Minibinder variants against the SETD7 SET domain

The target was the SET domain of the histone-lysine N-methyltransferase SETD7 from Halocynthia roretzi.

Target sequence: ELVYAAPSKIPNAGEGLYAKCDVDQDTVMAFYNGVRLKQDEVENRDWSQNSNTISLTDDIAIDVPEEYVSTDNYCASLGHKVNHSFDPNCRYDIYQHPRFGFIKCVRTIRGVSEGDELTVHYT

Starting binder sequence: SEKLVASYRDFFRKYMSKYTQKELYRIFLGDSEESEKERREVIKEALPATLEFAKDNGLSEEELKEVLILLPQQIYQMKLKIIKQFAQ

Modelled complex:
């Protein structure tokens, strides 16, 4: 429990994810998990369905369905709430979870202070 | 107003649902002359759609000003989500 969700400091980005305490570089702060979809399906459906979709491999994406976006249903996987920055303090990374298998995670790339909003660069 | 922001964000999301993610990637992240032309048309059409939203919801002059600031922010956020899916 290193993070909490709250309104983002980034205009019109909705919620963001924040550090509960000071953490060092290379700390896994959150998981990005969901249902697996084929990339072809993701590419060809309405973009509005893909608000919380991220690539896992060339063929597979991880999707957080709209009914699970709320923290009430997905407390253990908050990676989809991390917003973009051109000066990020985190990156997405591959993570082998003991229960979920291969997923993505949000990992710090520098020290982060309590109350800082966590961000990644969506390269 | 948080209620207005949420309402406009839902409107914008629905308005853009006529495109697939692949189409928006071509339109907003493509570097061809055709992509640039399509991008200008999509942005140009979004303004009257936003004005219609304001009319349909009876927005005050102050609320209309707020929504007009939200439009480019929504376009930027949409581009970021497209990048997140295709660039990773």

All structures and binding outcomes here were computed, not measured.

In the R13W+Q21I variant, predicted binding was far weaker than in the starting design, the first baseline. Binder R13 had rested against target S48, while binder Q21 touched target W47 and hydrogen-bonded to R45 and N50. The variant could not be placed reliably, and the effects of its two hydrophobic changes could not be separated.

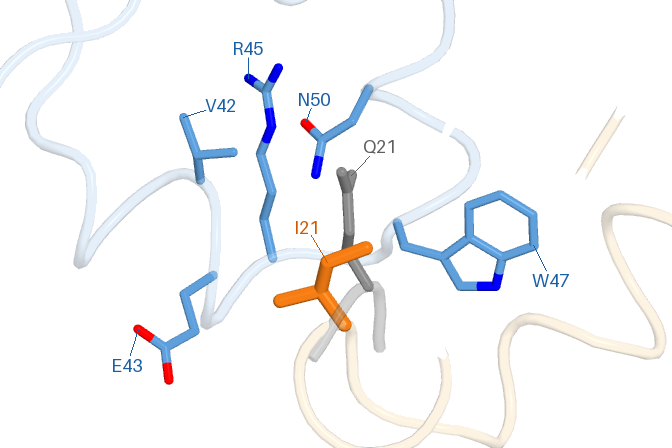
Q21I with target R45, W47 and N50; old side chains are gray, new ones orange and target residues blue. Here and below, any dashes link polar atoms that lie close in one sampled model; the discussion ignores those that don't recur across predictions.

With K22T, modelled binding got worse. Both residues made a backbone hydrogen bond with target E43, but threonine traded lysine's packing against E43 for another bond to its backbone. The longer side chain's packing was probably worth more.

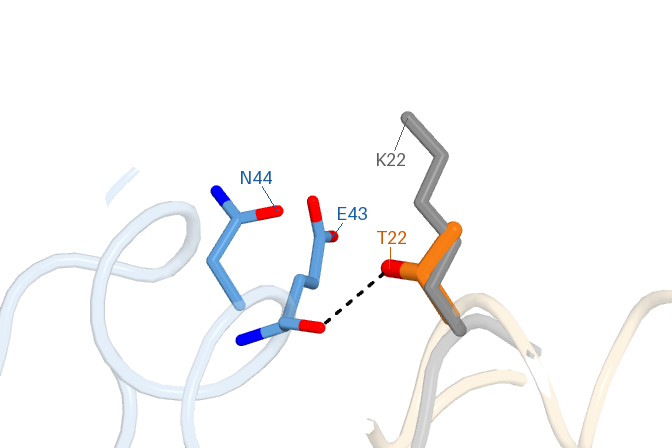
K22T with target E43 and N44.

Predicted binding by L24E+K81L trailed the baseline badly. Binder L24 had lain against target W47, and binder K81 against target S51. No dependable complex emerged. A charge beside the tryptophan ring may have been costly, though neither change was tried alone.

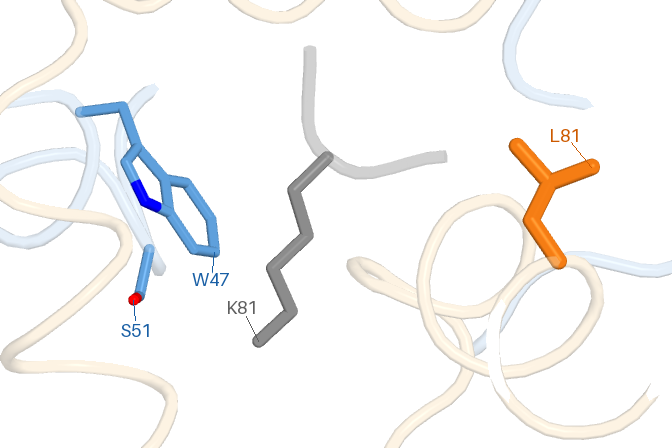
K81L overlaid on the baseline pose, with target W47 and S51.

The computed effect of K81Q on binding was favorable. Where lysine in the binder's fourth helix had touched only target S51, glutamine also reached W47 and N50 and hydrogen-bonded to both backbones. Its neutral amide apparently suited these polar groups better. This design became the baseline.

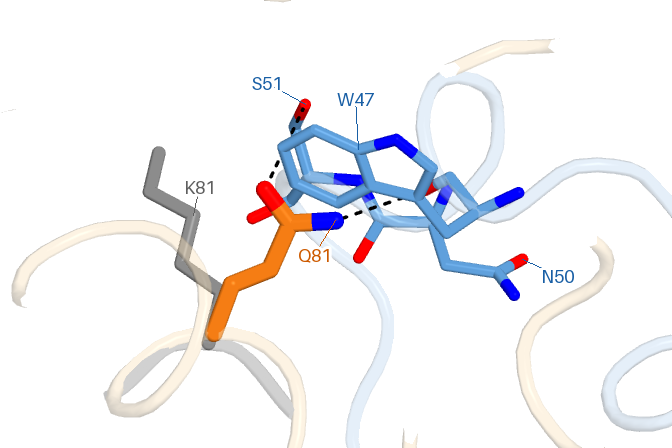
K81Q with target W47, N50 and S51.

V5D+T20D was worth a look because it greatly impaired predicted binding. Binder position 5 lost its faint touch on target N12, and loop position 20 kept target N44 but lost R45. Binder R13 and S17 also let go of target W47 and D46, respectively. Added negative charge near the target's acidic E43 and D46 may have contributed.

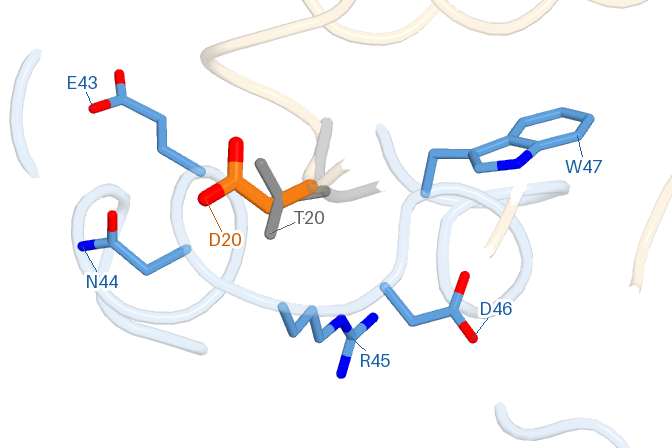
T20D with target E43, N44, R45 and D46.

Against the baseline, V5E+F86Y likely won on binding, according to the prediction. Binder E5 hydrogen-bonded to the backbone of target N12, which valine had only grazed. Binder F86 had no steady partner in the baseline, whereas tyrosine, with its added hydroxyl, bonded to target E43. Binder Q85 also gained bonds to target T53 and S55. Either change could have been responsible, and both were carried forward.

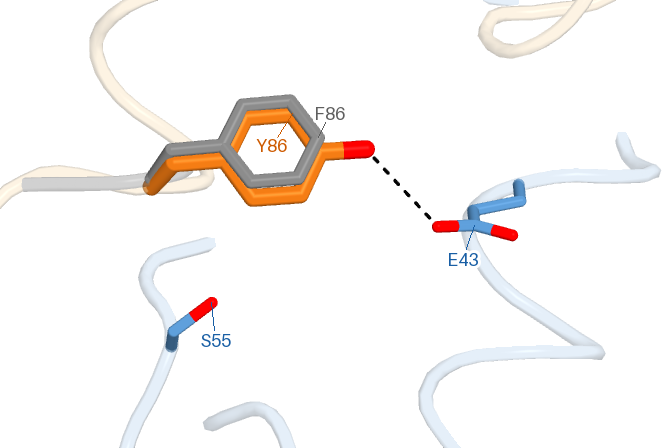
F86Y with target E43 and S55.

In the M78F variant, modelled binding was much weaker than in the baseline. Phenylalanine still met target W47, but binder Y19 lost its backbone bond to that residue, and binder T20 and Q21 lost packing on target R45 and N50. The rigid ring probably fitted less well than flexible methionine and displaced this stretch of the binder.

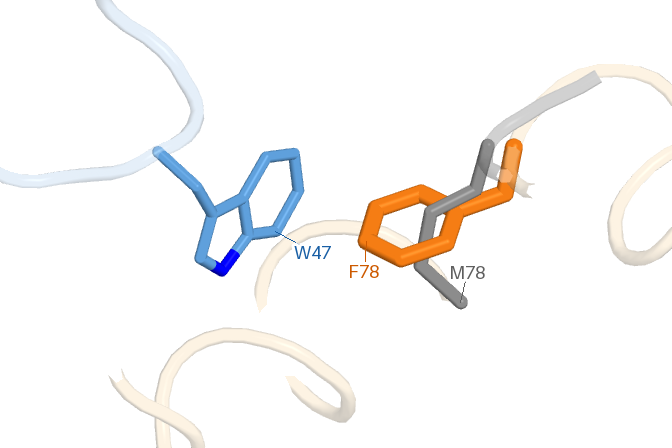
M78F with target W47.

When it came to R13L, predicted binding got much worse. Arginine in the binder's first helix had lain against target W47; leucine touched S48 instead, and binder Q81 lost a hydrogen bond to target S51. The site seemed to need arginine's reach or its polar tip.

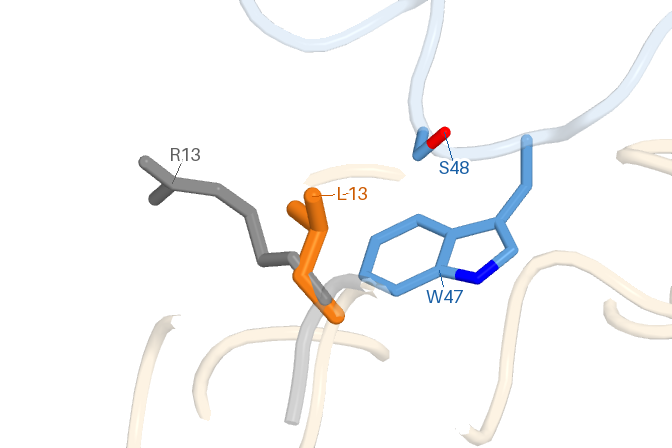
R13L with target W47 and S48.

Computed binding by Q21L+K84L fell far behind the baseline, with no reliable placement on the target. Binder Q21 had hydrogen-bonded to target N50, and binder K84 had bonded to target Y32 while lying against Y32 and Y122. Leucine side chains can make neither bond, a plausible cause that could not be assigned to one position.

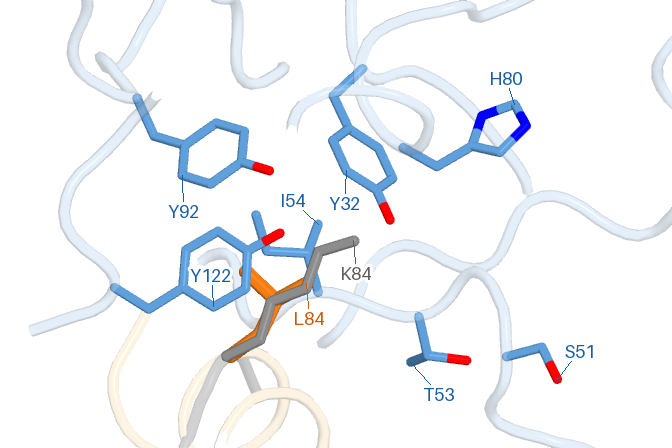
K84L with target Y32, Y92 and Y122.

For S17T+Q21V, the predicted effect on binding was strongly unfavorable. Binder T17 settled against target D46, which serine had only brushed. Binder V21 kept touching target E43 and W47 but lost glutamine's hydrogen bonds to E43, R45 and N50. Binder Y19 and T20 lost contacts too, suggesting that one or both beta-branched residues distorted the loop between them.

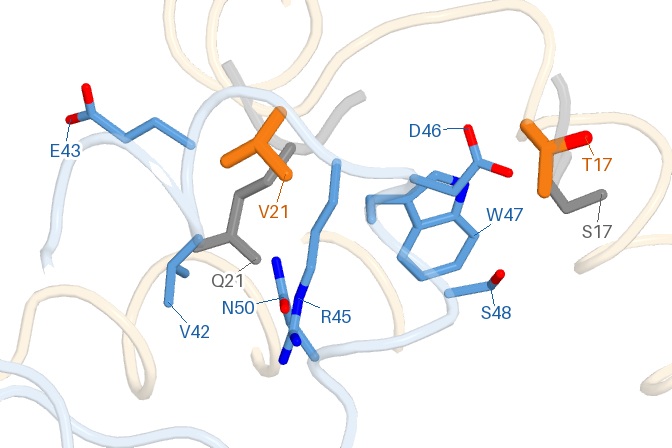
S17T+Q21V with target E43, R45, D46, W47 and N50.

K84D merited a look because it severely impaired modelled binding, leaving no trustworthy pose. Aspartate is short and negative, so it probably could neither stretch along target Y32 and Y122 nor replace lysine's hydrogen bond to Y32.

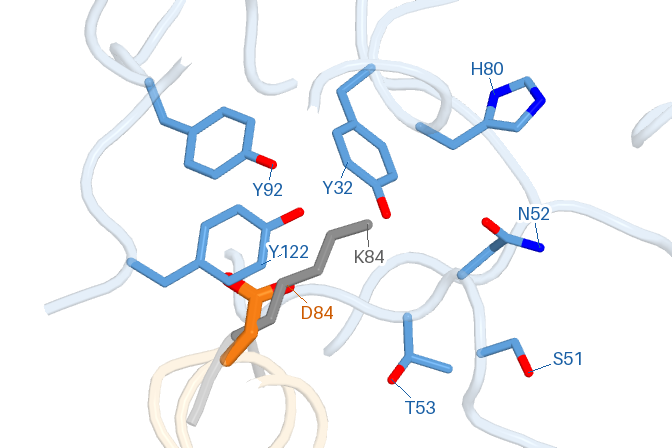
K84D overlaid on the baseline pose, with target Y32 and Y122.

Against the baseline, S17Y+A87W was predicted to lose heavily on binding. Binder Y17 gained packing on target W47 and S48, but binder W87 touched target T123 in place of alanine's contact with Y92 and backbone bond to K104. Binder T20 also lost target N44. Either large ring may have been too bulky for the existing fit.

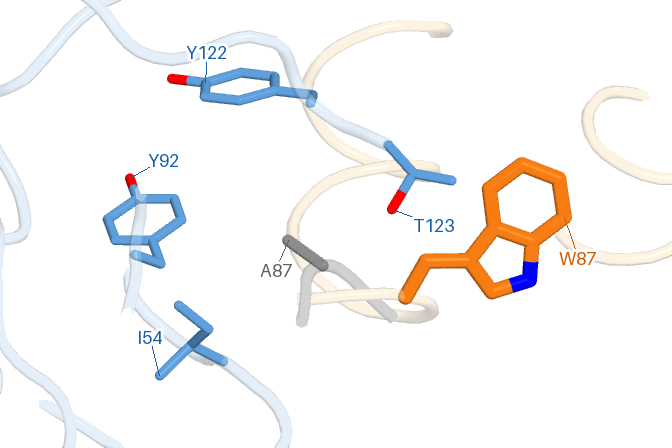
A87W with target Y92, Y122 and T123.

In the F12E+R13K variant, expected binding was far weaker than in the baseline, and the binder found no convincing position. Binder F12 had skimmed target W47, and binder R13 had packed against it. Disturbing the cover around that ring was a possible cause, although the changes were not separated.

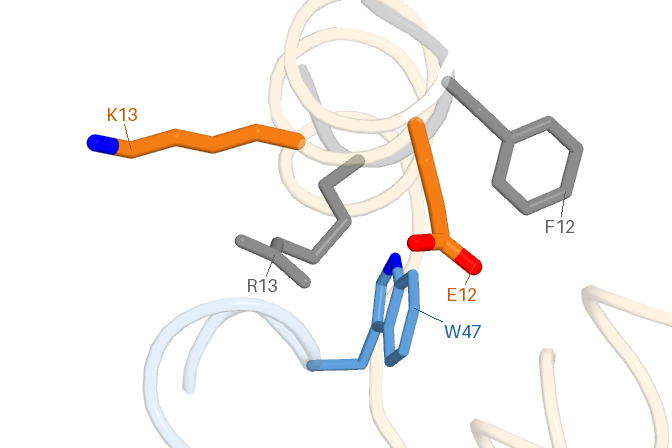
F12E+R13K overlaid on the baseline pose, with target W47.

With K65E+Q81K, predicted binding got worse. Binder position 65 had no lasting target contact before or after. Restoring lysine at 81 kept packing on target W47 but removed the hydrogen bonds to W47, N50 and S51. Given the earlier K81Q result, this reversal was the likelier cause.

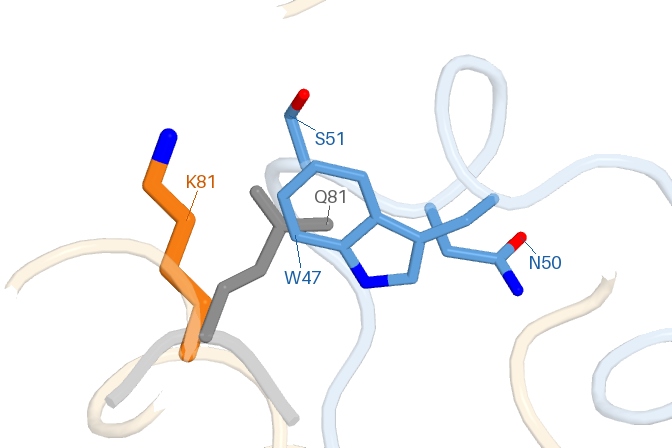
Q81K with target W47, N50 and S51.

Modelled binding by M16V trailed the baseline by a wide margin. Valine still touched target W47 but lost the hydrogen bond that methionine's backbone had made to it, and binder Q21 lost its backbone bond to target R45. A short, branched side chain probably seated the binder's first helix less well.

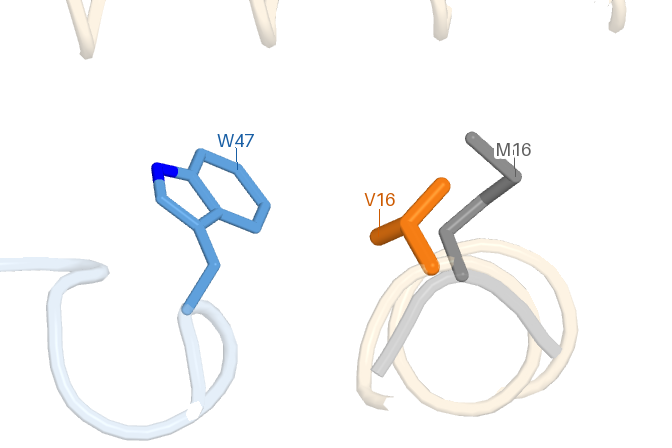
M16V with target W47.

The predicted effect of Q85L on binding was strongly favorable. Glutamine's side chain had hydrogen-bonded to target Q39, T53 and S55. Leucine instead packed against V42, T53 and I54 while keeping the backbone bonds to S55, so this patch apparently preferred a nonpolar partner. Binder R13 gained a bond to target S51, although binder Q21 lost its hold on target N50. Q85L joined the baseline.

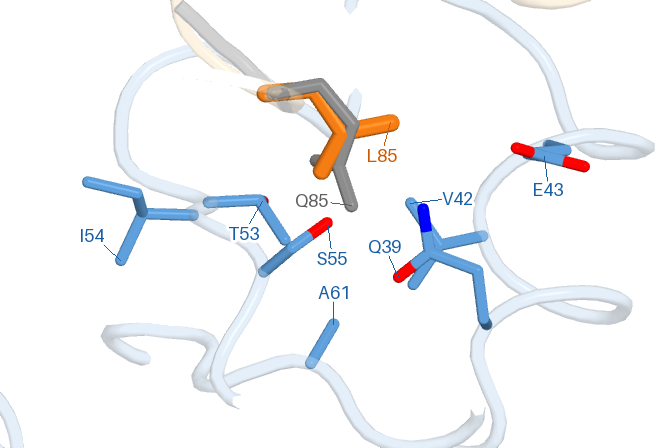
Q85L with target Q39, V42, T53, I54 and S55.

R13K+Q21F was of interest because it sharply impaired computed binding. Binder K13 touched target S48 and formed a salt bridge with target E66, but lacked arginine's packing on W47 and bonds to S48 and S51. Binder F21 added packing on target W47 and N50. Losing arginine's contacts may have outweighed these gains, but the phenylalanine could also have been at fault.

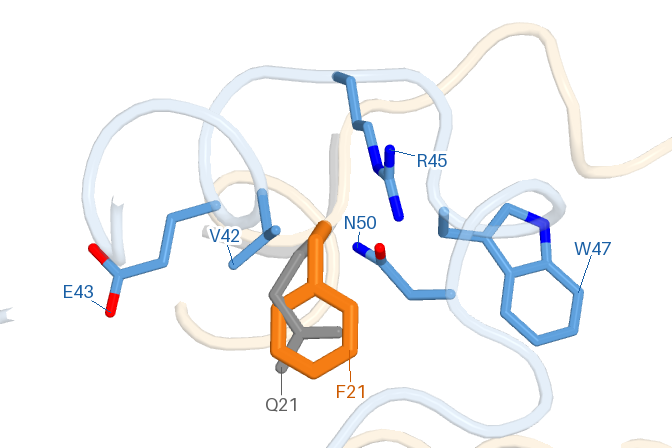
Q21F with target E43, R45, W47 and N50.

Against the baseline, Q73F+A87G lost by a large margin on predicted binding. Binder F73 replaced a hydrogen bond to target N12 with simple packing. Binder G87 gave up alanine's contacts with target Y92 and Y122 and its backbone bond to K104. The missing amide, the more flexible backbone or both could have been responsible.

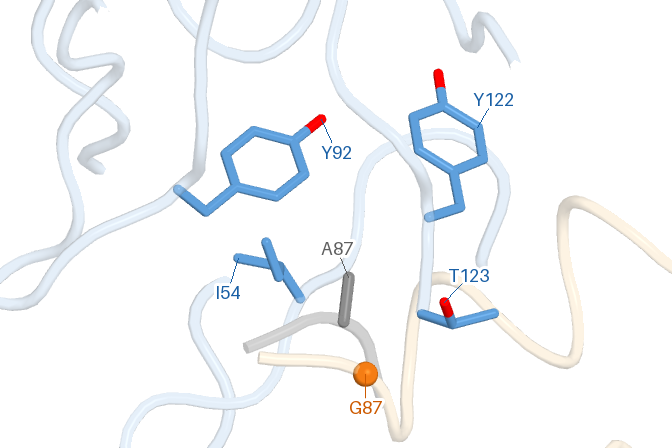
A87G with target Y92, Y122 and T123.

The best design overall was V5E+K81Q+Q85L+F86Y, predicted to bind far better than the start and modelled with a confident interface.

Final binder sequence: SEKLEASYRDFFRKYMSKYTQKELYRIFLGDSEESEKERREVIKEALPATLEFAKDNGLSEEELKEVLILLPQQIYQMKLQIIKLYAQ

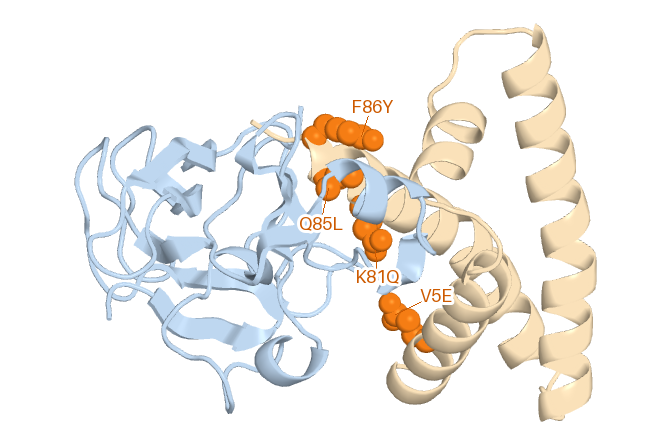
The final complex, with the target pale blue, the binder pale orange and side chains that differ from the start as orange spheres.

The predictions favored a binder that surrounded target W47 with R13, M16, L24, M78 and Q81, while the backbones of binder Y19, Q21 and K22 bonded to target W47, R45 and E43. Long, flexible side chains did best here: arginine at 13, methionine at 16 and 78, lysine at 22, and at 81 a glutamine able to bond to the target backbone.

Toward the binder's C-terminus, they favored lysine at 84 against target Y32 and Y122, and nonpolar leucine at 85 against target V42, T53 and I54. Support for glutamate at 5, glutamine at 21 and 73, tyrosine at 86 and alanine at 87 came only from paired changes. The predictions argued against leucine at 13, valine at 16, threonine at 22, phenylalanine at 78 and aspartate at 84. With less certainty, they also disfavored hydrophobic residues at 21 and new acidic residues facing the target stretch from E43 to W47.